The target is bacterial pyruvate ferredoxin oxidoreductase.

Target sequence: MKEIRIHGRGGQGSVVLAELIAMAAWNQGKFSQAFPYLGGGGERRGAPVQSFARISDKPIRLRCRVQTPDYVIVQDPALVELVDVTRGLKPNGLVLVNGAVVPAKLLNAGFRVYAVPASEMALKETGRGIPNTPMLGAFARVTGELSLDSVLAAVGQKFSGEIRRINEIAVTVGYNSAPGLGREGE

Starting minibinder sequence: MIKKEQVEYIEEFFKALEKAGPKERLELVYERIIGNIPFFELEIFEIKEDLDEGYINEEEADKRFEKYLDKIKKIFNENLEEFLKAEEEKNQ

Predicted starting complex, target first:
């Protein structure tokens, strides 16, 4: 089982990102789940929020928050200073951060850490700085959990028309901007 | 590739829906779709929250849910079609 925790703010599409991860995994023959943290009023806009995804070869019985993630995604780099984003992250864990550079606090924390300027990519490709679809592409590339084809299929299942086409481009740009753990050319 | 276990899980979900009343249907979607079938809508979370907070009753919640049930059925049919296609290729 692989567990993903997403740190973001309201309006950054963190629940949609979790959903797309889970959908891509399902398209690859995996069981999956995605859900928001629904623990409080006043966390709906601009506030720090969390979303979660799980991927498994077998049906998932867990319904609790992800407390020991394999992967952490940080959609707002300012959260690195406000929240312990690596809390419970496994020793071989990976952090993917929206930003031009890896935040200094994470550089010597003993985790694999990657940064992609997903908000800038989203603004260029979609006209809005919502980082979720370039982050999805980068996540697929750095983790190897998801193929680009499965991610593009998930985008096509979620979006339609012009929004679909723009987000397919944004995902692909995010994917190509990150170092790969999976081999794309085999 | 969609696998047999995924198709069977979806089939069991729809069989359970056939026997469920309005409140039970919403709970089944929450437990099964969100739990193991990732093709949910954010509105399912909103319907559940509105019901739990008392802003809508069970009948209103079920009406809002019904407009998304056809999307879940479409996803199931697409998953079934992909599975059957993969099974046909094995027999060639």
């Amino acid at each position: 089982m692989k567990e993903i925790r997403i740190h973001g703010r309201g309006g950054q599409g963190s629940v949609v990102l979790a959903e797309l991860i889970a959908m891509a995994a399902w398209n690859q023959g995996k069981f999956s789940q995605a859900f928001p943290y629904l623990g409080g009023g006043g966390e709906r806009r601009g506030a720090p929020v969390q979303s979660f995804a799980r991927i498994s070869d077998k049906p998932i019985r867990l319904r609790c928050r992800v407390q020991t993630p394999d992967y952490v995604i940080v959609q707002d780099p300012a959260l690195v200073e406000l929240v312990d984003v690596t809390r419970g992250l496994k020793p071989n864990g990976l952090v993917l951060v929206n930003g031009a550079v890896v935040p200094a606090k994470l550089l010597n924390a003993g985790f694999r850490v990657y940064a992609v300027p997903a908000s800038e990519m989203a603004l260029k490709e979609t006209g809005r700085g919502i980082p979720n679809t370039p982050m999805l592409g980068a996540f697929a590339r750095v983790t190897g959990e998801l193929s680009l084809d499965s991610v593009l299929a998930a985008v096509g299942q979620k979006f339609s028309g012009e929004i679909r086409r723009i987000n397919e481009i944004a995902v692909t740009v995010g994917y190509n901007s990150a170092p790969g753990l999976g081999r794309e050319g085999e | 590739m969609i696998k047999k276990e995924q198709v069977e899980y979806i089939e069991e979900f729809f069989k359970a829906l056939e026997k469920a009343g309005p409140k039970e249907r919403l709970e089944l979607v929450y437990e099964r779709i969100i739990g193991n079938i990732p093709f949910f809508e954010l509105e399912i979370f909103e319907i559940k929250e509105d019901l739990d907070e008392g802003y809508i009753n069970e009948e209103e919640a079920d009406k809002r849910f019904e407009k998304y049930l056809d999307k879940i059925k479409k996803i199931f049919n697409e998953n079934l079609e992909e599975f059957l296609k993969a099974e046909e290729e094995k027999n060639q």

Every structure here, and every gain, loss or lack of change in binding, is a computational estimate rather than a measurement.

Q6R replaces a glutamine in the binder's first helix that hydrogen bonds to the backbone of target W26 and K30 and rests against W26, G29 and F31. The variant is predicted to bind worse than the reference, meaning the best design so far, here the starting sequence. No reliable bound structure emerges, so there are no new contacts to read. Arginine probably cannot reproduce the hydrogen bonds of the shorter amide, and Q6 stays.

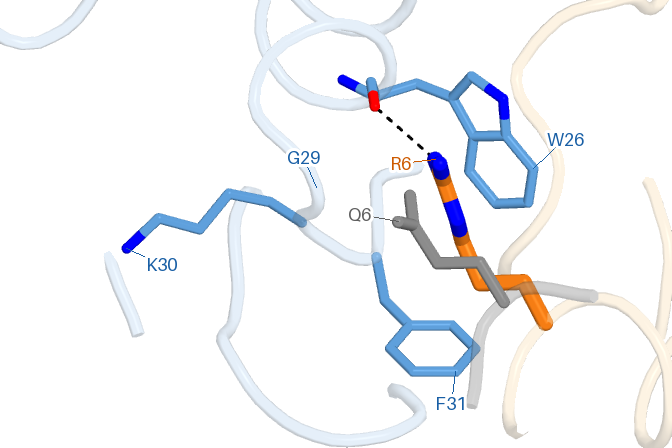
Q6R, with the old side chain in gray, the new one in orange, and target W26, G29, K30 and F31 in blue. Only one of the repeated predictions is pictured each time, with dashes for its possible hydrogen bonds; only those that persist from model to model count as bonds in the text.

P38A changes a proline in the loop between binder helices 2 and 3, where it sits against target A22, M23 and W26. When it is introduced into the reference, predicted binding is essentially unchanged. Alanine keeps A22 and M23 but loses W26, while binder N36 gains a backbone hydrogen bond with target S32 and binder F40 reaches target P36. A small side chain seems to serve about as well as the ring, and the reference keeps proline.

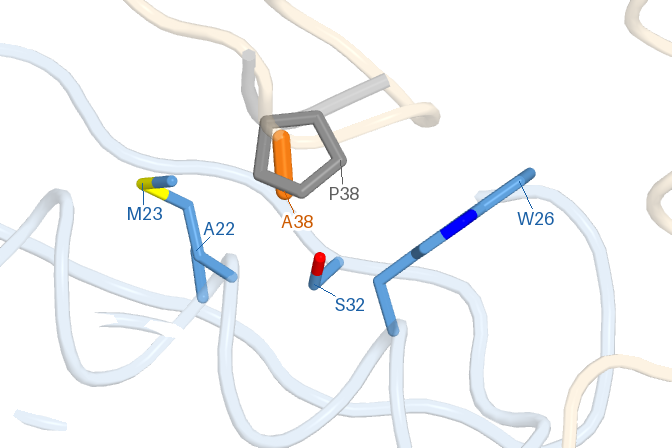
P38A beside target A22, M23, W26 and S32.

M1K alters the binder's N-terminal residue, whose backbone hydrogen bonds to the backbone of target N27 and G29. Engineered into the reference, it is expected to preserve binding. Lysine makes the same bonds, and binder I37 adds a backbone bond with target S32. Position 1 works through its main chain, which likely explains the indifference. The replacement is not kept.

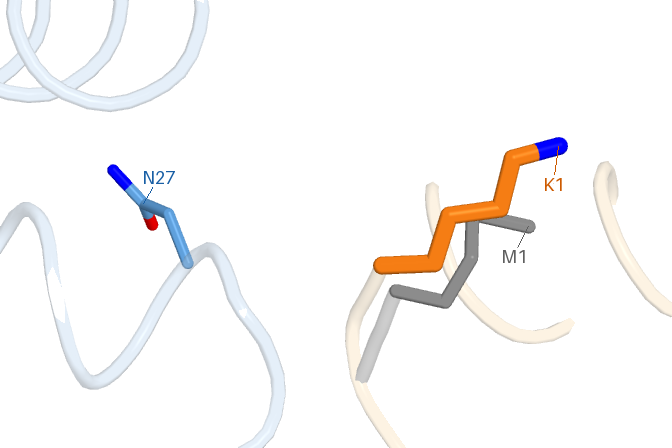
M1K next to target N27.

F45E puts an acid in binder helix 3, where phenylalanine contacts target F35, P36 and L38. The prediction is unaltered binding. Glutamate only grazes target L38, and the backbone of binder Y30 picks up a hydrogen bond to target R63. Either the aromatic packing contributes little or the new bond offsets its loss. F45 remains.

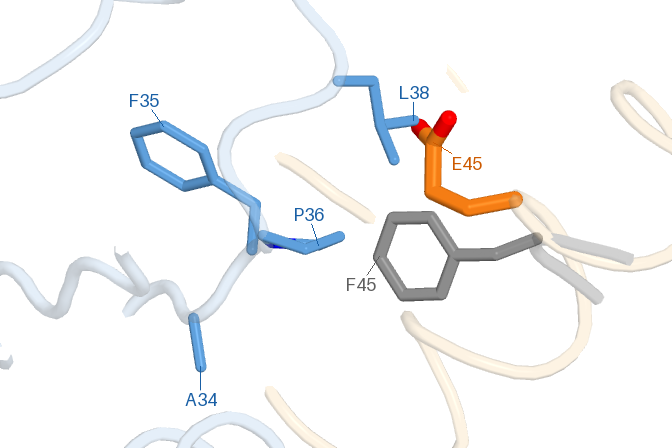
F45E with target A34, F35, P36 and L38.

N79Q lengthens an amide in binder helix 4 that both touches and hydrogen bonds to target W26. This variant is predicted to bind far better and becomes the reference. Glutamine hydrogen bonds to both W26 and N27 of the target. Elsewhere, binder I75 now meets target Q157, and binder M1 loses its bond with target G29. The extra methylene plausibly lets the amide reach a second partner on the same target helix.

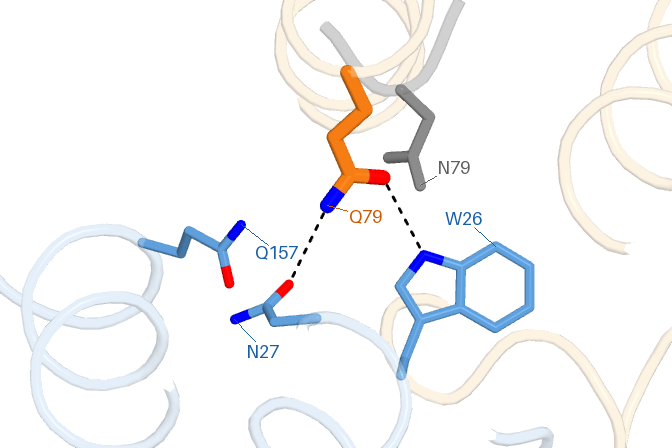
N79Q with target W26, N27 and Q157.

I2L swaps isomers near the binder's N-terminus, where isoleucine leans on target W26. With this replacement in the reference, computed binding weakens, so I2 stays. Leucine still touches W26, and the contacts alone do not explain the drop.

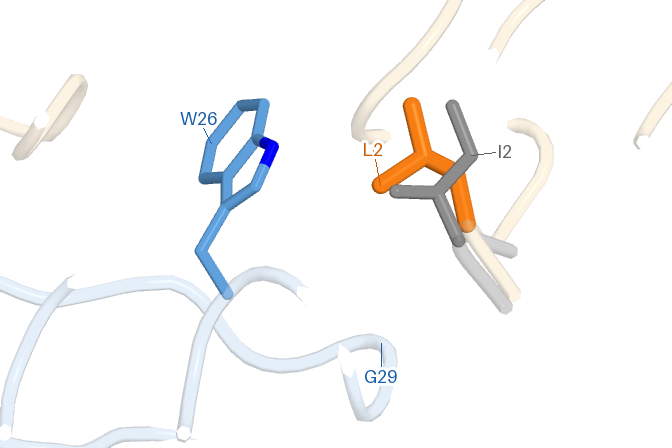
I2L beside target W26 and G29.

E41T removes an acid from binder helix 3. That glutamate pairs with target K158 in the starting design, but in the current reference it lies against target A34. The replacement greatly tightens predicted binding and is carried forward alongside N79Q. The backbone of T41 hydrogen bonds to target E19, while binder I37 comes away from target W26. A short, neutral side chain may let this stretch approach the E19 carboxylate with less repulsion.

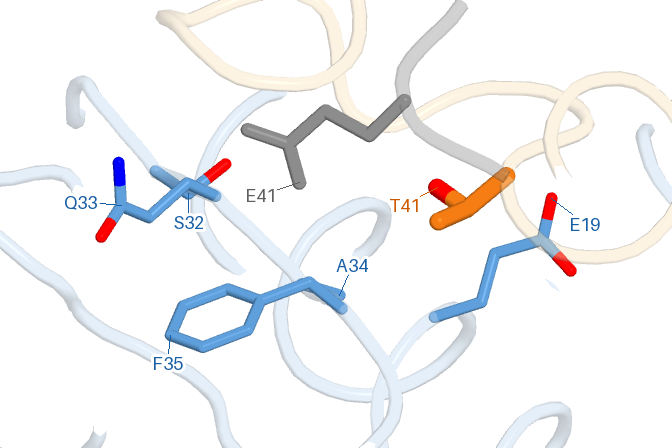
E41T with target E19, S32, Q33, A34 and F35.

F39L shrinks a binder loop residue whose ring contacts target M23, W26 and Q157. The computed result is impaired binding. Leucine holds only M23, and although binder I37 returns to target W26, that apparently does not compensate. The broad aromatic ring seems necessary to span these residues, so F39 is retained.

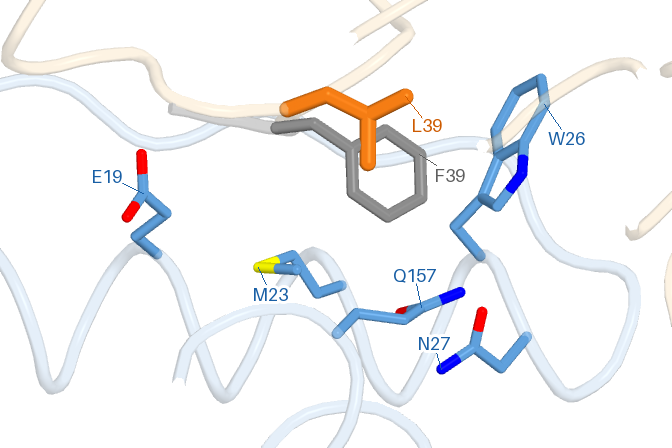
F39L among target E19, M23, W26, N27 and Q157.

I75L changes the residue in binder helix 4 that rests on target Q157. The variant is expected to bind worse and is dropped. Leucine touches Q157 too, so the contacts offer no explanation, though isoleucine's branching may simply fit the space better.

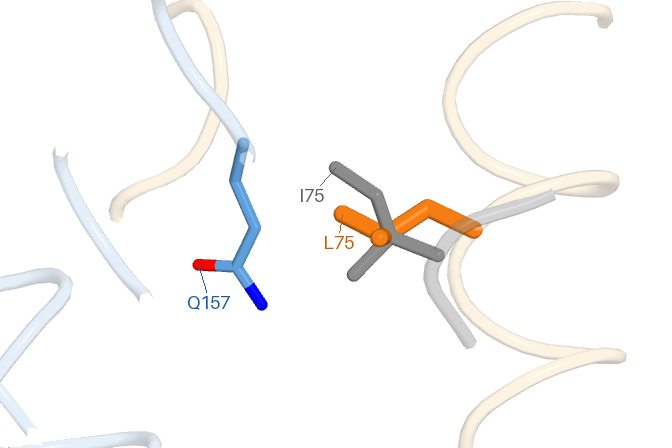
I75L next to target Q157.

E43D shortens an acid in binder helix 3 that forms a salt bridge with target K158 but also lies near the negatively charged target E19. When it goes into the reference, modelled binding stays about the same. Aspartate makes no consistent contact with the target, and binder I37 regains target W26. Losing an attraction and a repulsion together may roughly cancel out. The reference keeps E43.

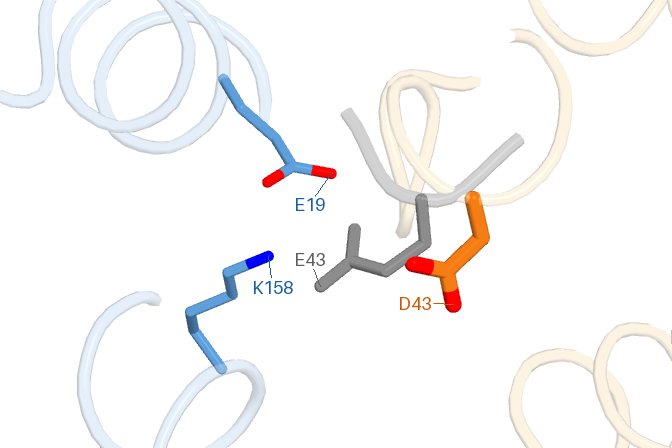
E43D with target E19 and K158.

P38R puts a long, positive side chain in place of the binder loop proline that nestles against target A22, M23 and W26. The replacement sharply loosens predicted binding and is rejected. Arginine loses those contacts and ends up near target R63, another positive charge. Binder F39 and F45 lose target Q157 and F35 respectively, although binder Y9 reaches target P59 and binder K71 bonds to the backbone of target K158. Arginine probably cannot fit where proline sits, and charge repulsion may add to the cost.

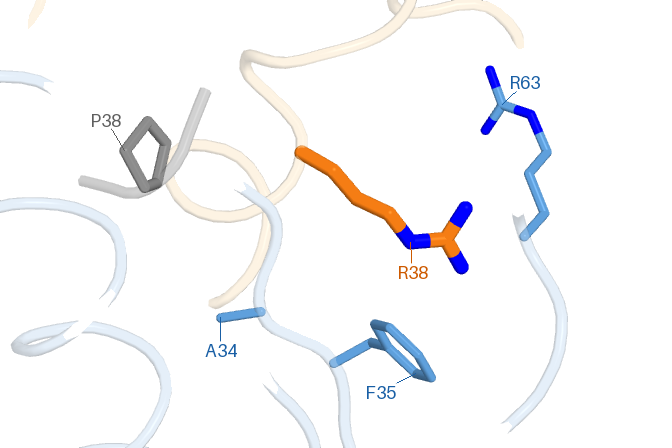
P38R, with the old binder laid onto the new pose, near target A34, F35 and R63.

P38Y tries an uncharged aromatic at the same binder proline, again facing target A22, M23 and W26. The calculation gives severely impaired binding, so proline stays. Tyrosine keeps target A22, trades M23 and W26 for Q33 and A34, and makes a backbone hydrogen bond with S32. Binder Y9, I37 and K71 gain contacts, but binder N36, F39 and F45 lose target P59, Q157 and F35 respectively. Bulk without any charge appears sufficient to unseat the loop.

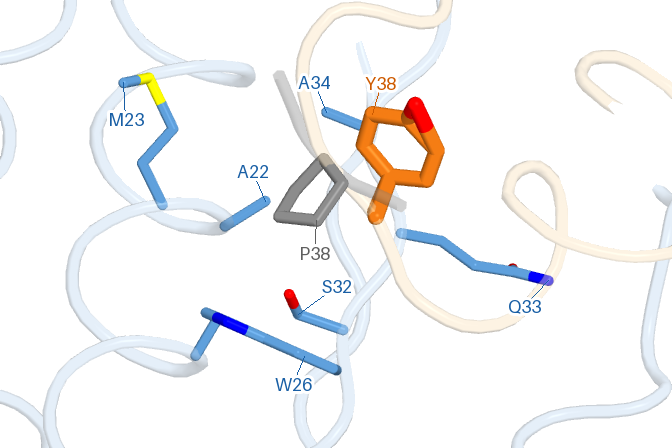
P38Y among target A22, M23, W26, S32, Q33 and A34.

K3L replaces a lysine in the binder's N-terminal segment that lies against target G29. The variant is predicted to bind about equally well and is not adopted. Leucine makes the same contact, suggesting that this contact does not depend on the positive charge.

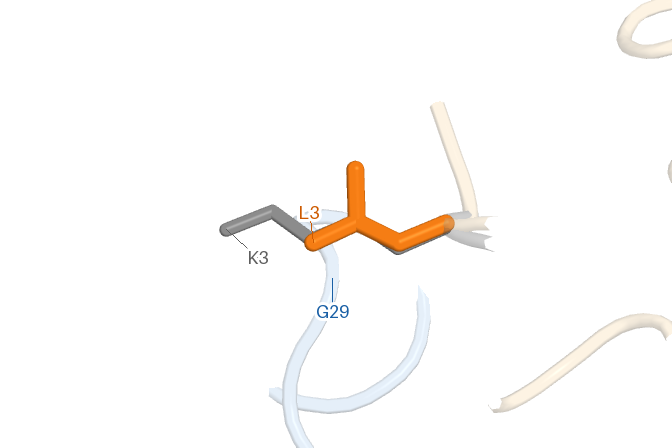
K3L next to target G29.

F76E puts an acid in binder helix 4, where phenylalanine touches target W26. Introduced into the reference, it leaves computed binding essentially unchanged. Glutamate finds no lasting partner on the target, binder I2 loses target W26, and binder Y9 gains target P59. F76 stays, though it looks like a dispensable part of the packing around the tryptophan.

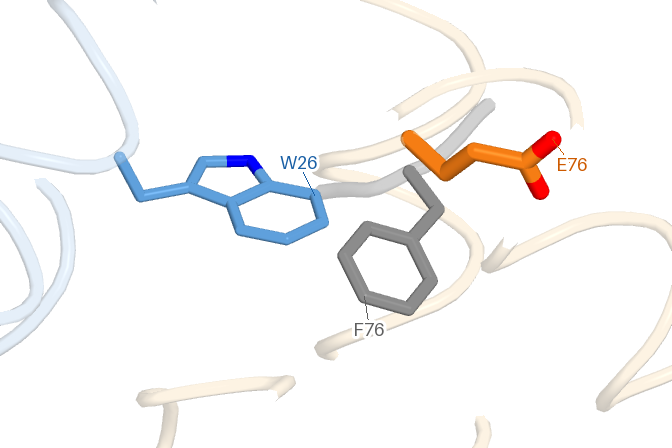
F76E beside target W26.

P38K gives the binder loop a flexible, positive side chain where proline meets target A22, M23 and W26. The replacement is predicted to loosen binding greatly and is discarded. Lysine touches only target Q33. Binder Y9, I37 and F39 pick up target P59, W26 and A22 respectively, but F39 again loses target Q157 and binder F45 loses target F35. Since alanine is tolerated while arginine, tyrosine and lysine are not, limited room is the simplest reading.

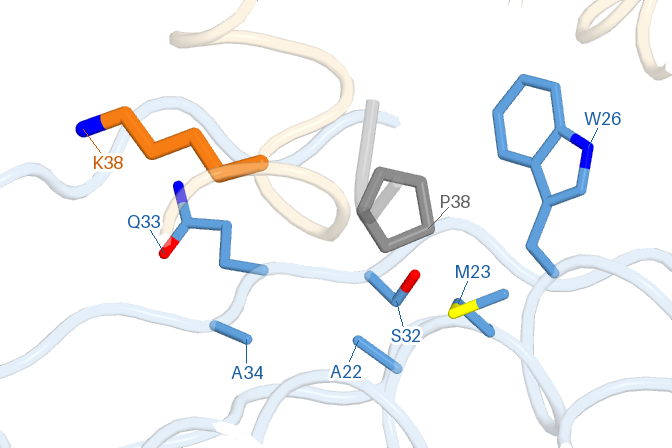
P38K among target A22, M23, W26, S32, Q33 and A34.

L42F enlarges the residue in binder helix 3 that contacts target V15. The prediction is improved binding, and the variant becomes the reference. Phenylalanine has the same partner, so no new contact accounts for the gain, though its ring may cover the valine more fully.

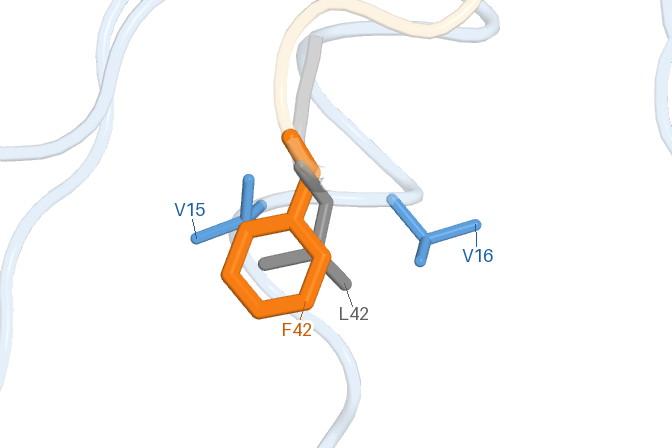
L42F with target V15 and V16.

The best design overall combines E41T, L42F and N79Q. It is predicted to bind far better than the starting design, and its interface is modelled with confidence.

Final sequence: MIKKEQVEYIEEFFKALEKAGPKERLELVYERIIGNIPFFTFEIFEIKEDLDEGYINEEEADKRFEKYLDKIKKIFNEQLEEFLKAEEEKNQ

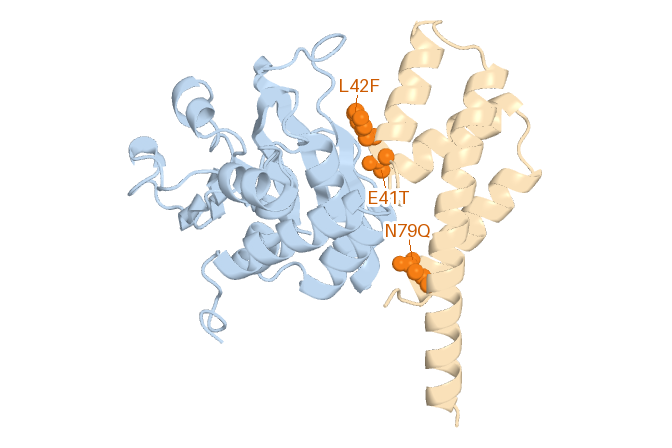
The whole final complex, with the target in pale blue, the binder in pale orange, and the side chains changed by E41T, L42F and N79Q as orange spheres.

The predictions favor a binder that surrounds target W26 and its helix with closely fitted side chains. On the binder, that means glutamine at 6 to bond to the target backbone, glutamine at 79 to reach target W26 and N27, and phenylalanine at 39 to span target M23, W26 and Q157. Binder position 38 should stay small, either proline or alanine, and isoleucine is preferred to leucine at 2 and 75. In binder helix 3, the predictions favor neutral threonine at 41, near target E19, and phenylalanine at 42, against target V15.

Binder positions 1, 3, 43, 45 and 76 each tolerate the one replacement tried, so they look like the places with most freedom. The main thing to avoid is a long or bulky side chain at 38, which costs the most predicted binding even when it brings new contacts elsewhere. Arginine at 6 and leucine at 39 are also disfavored.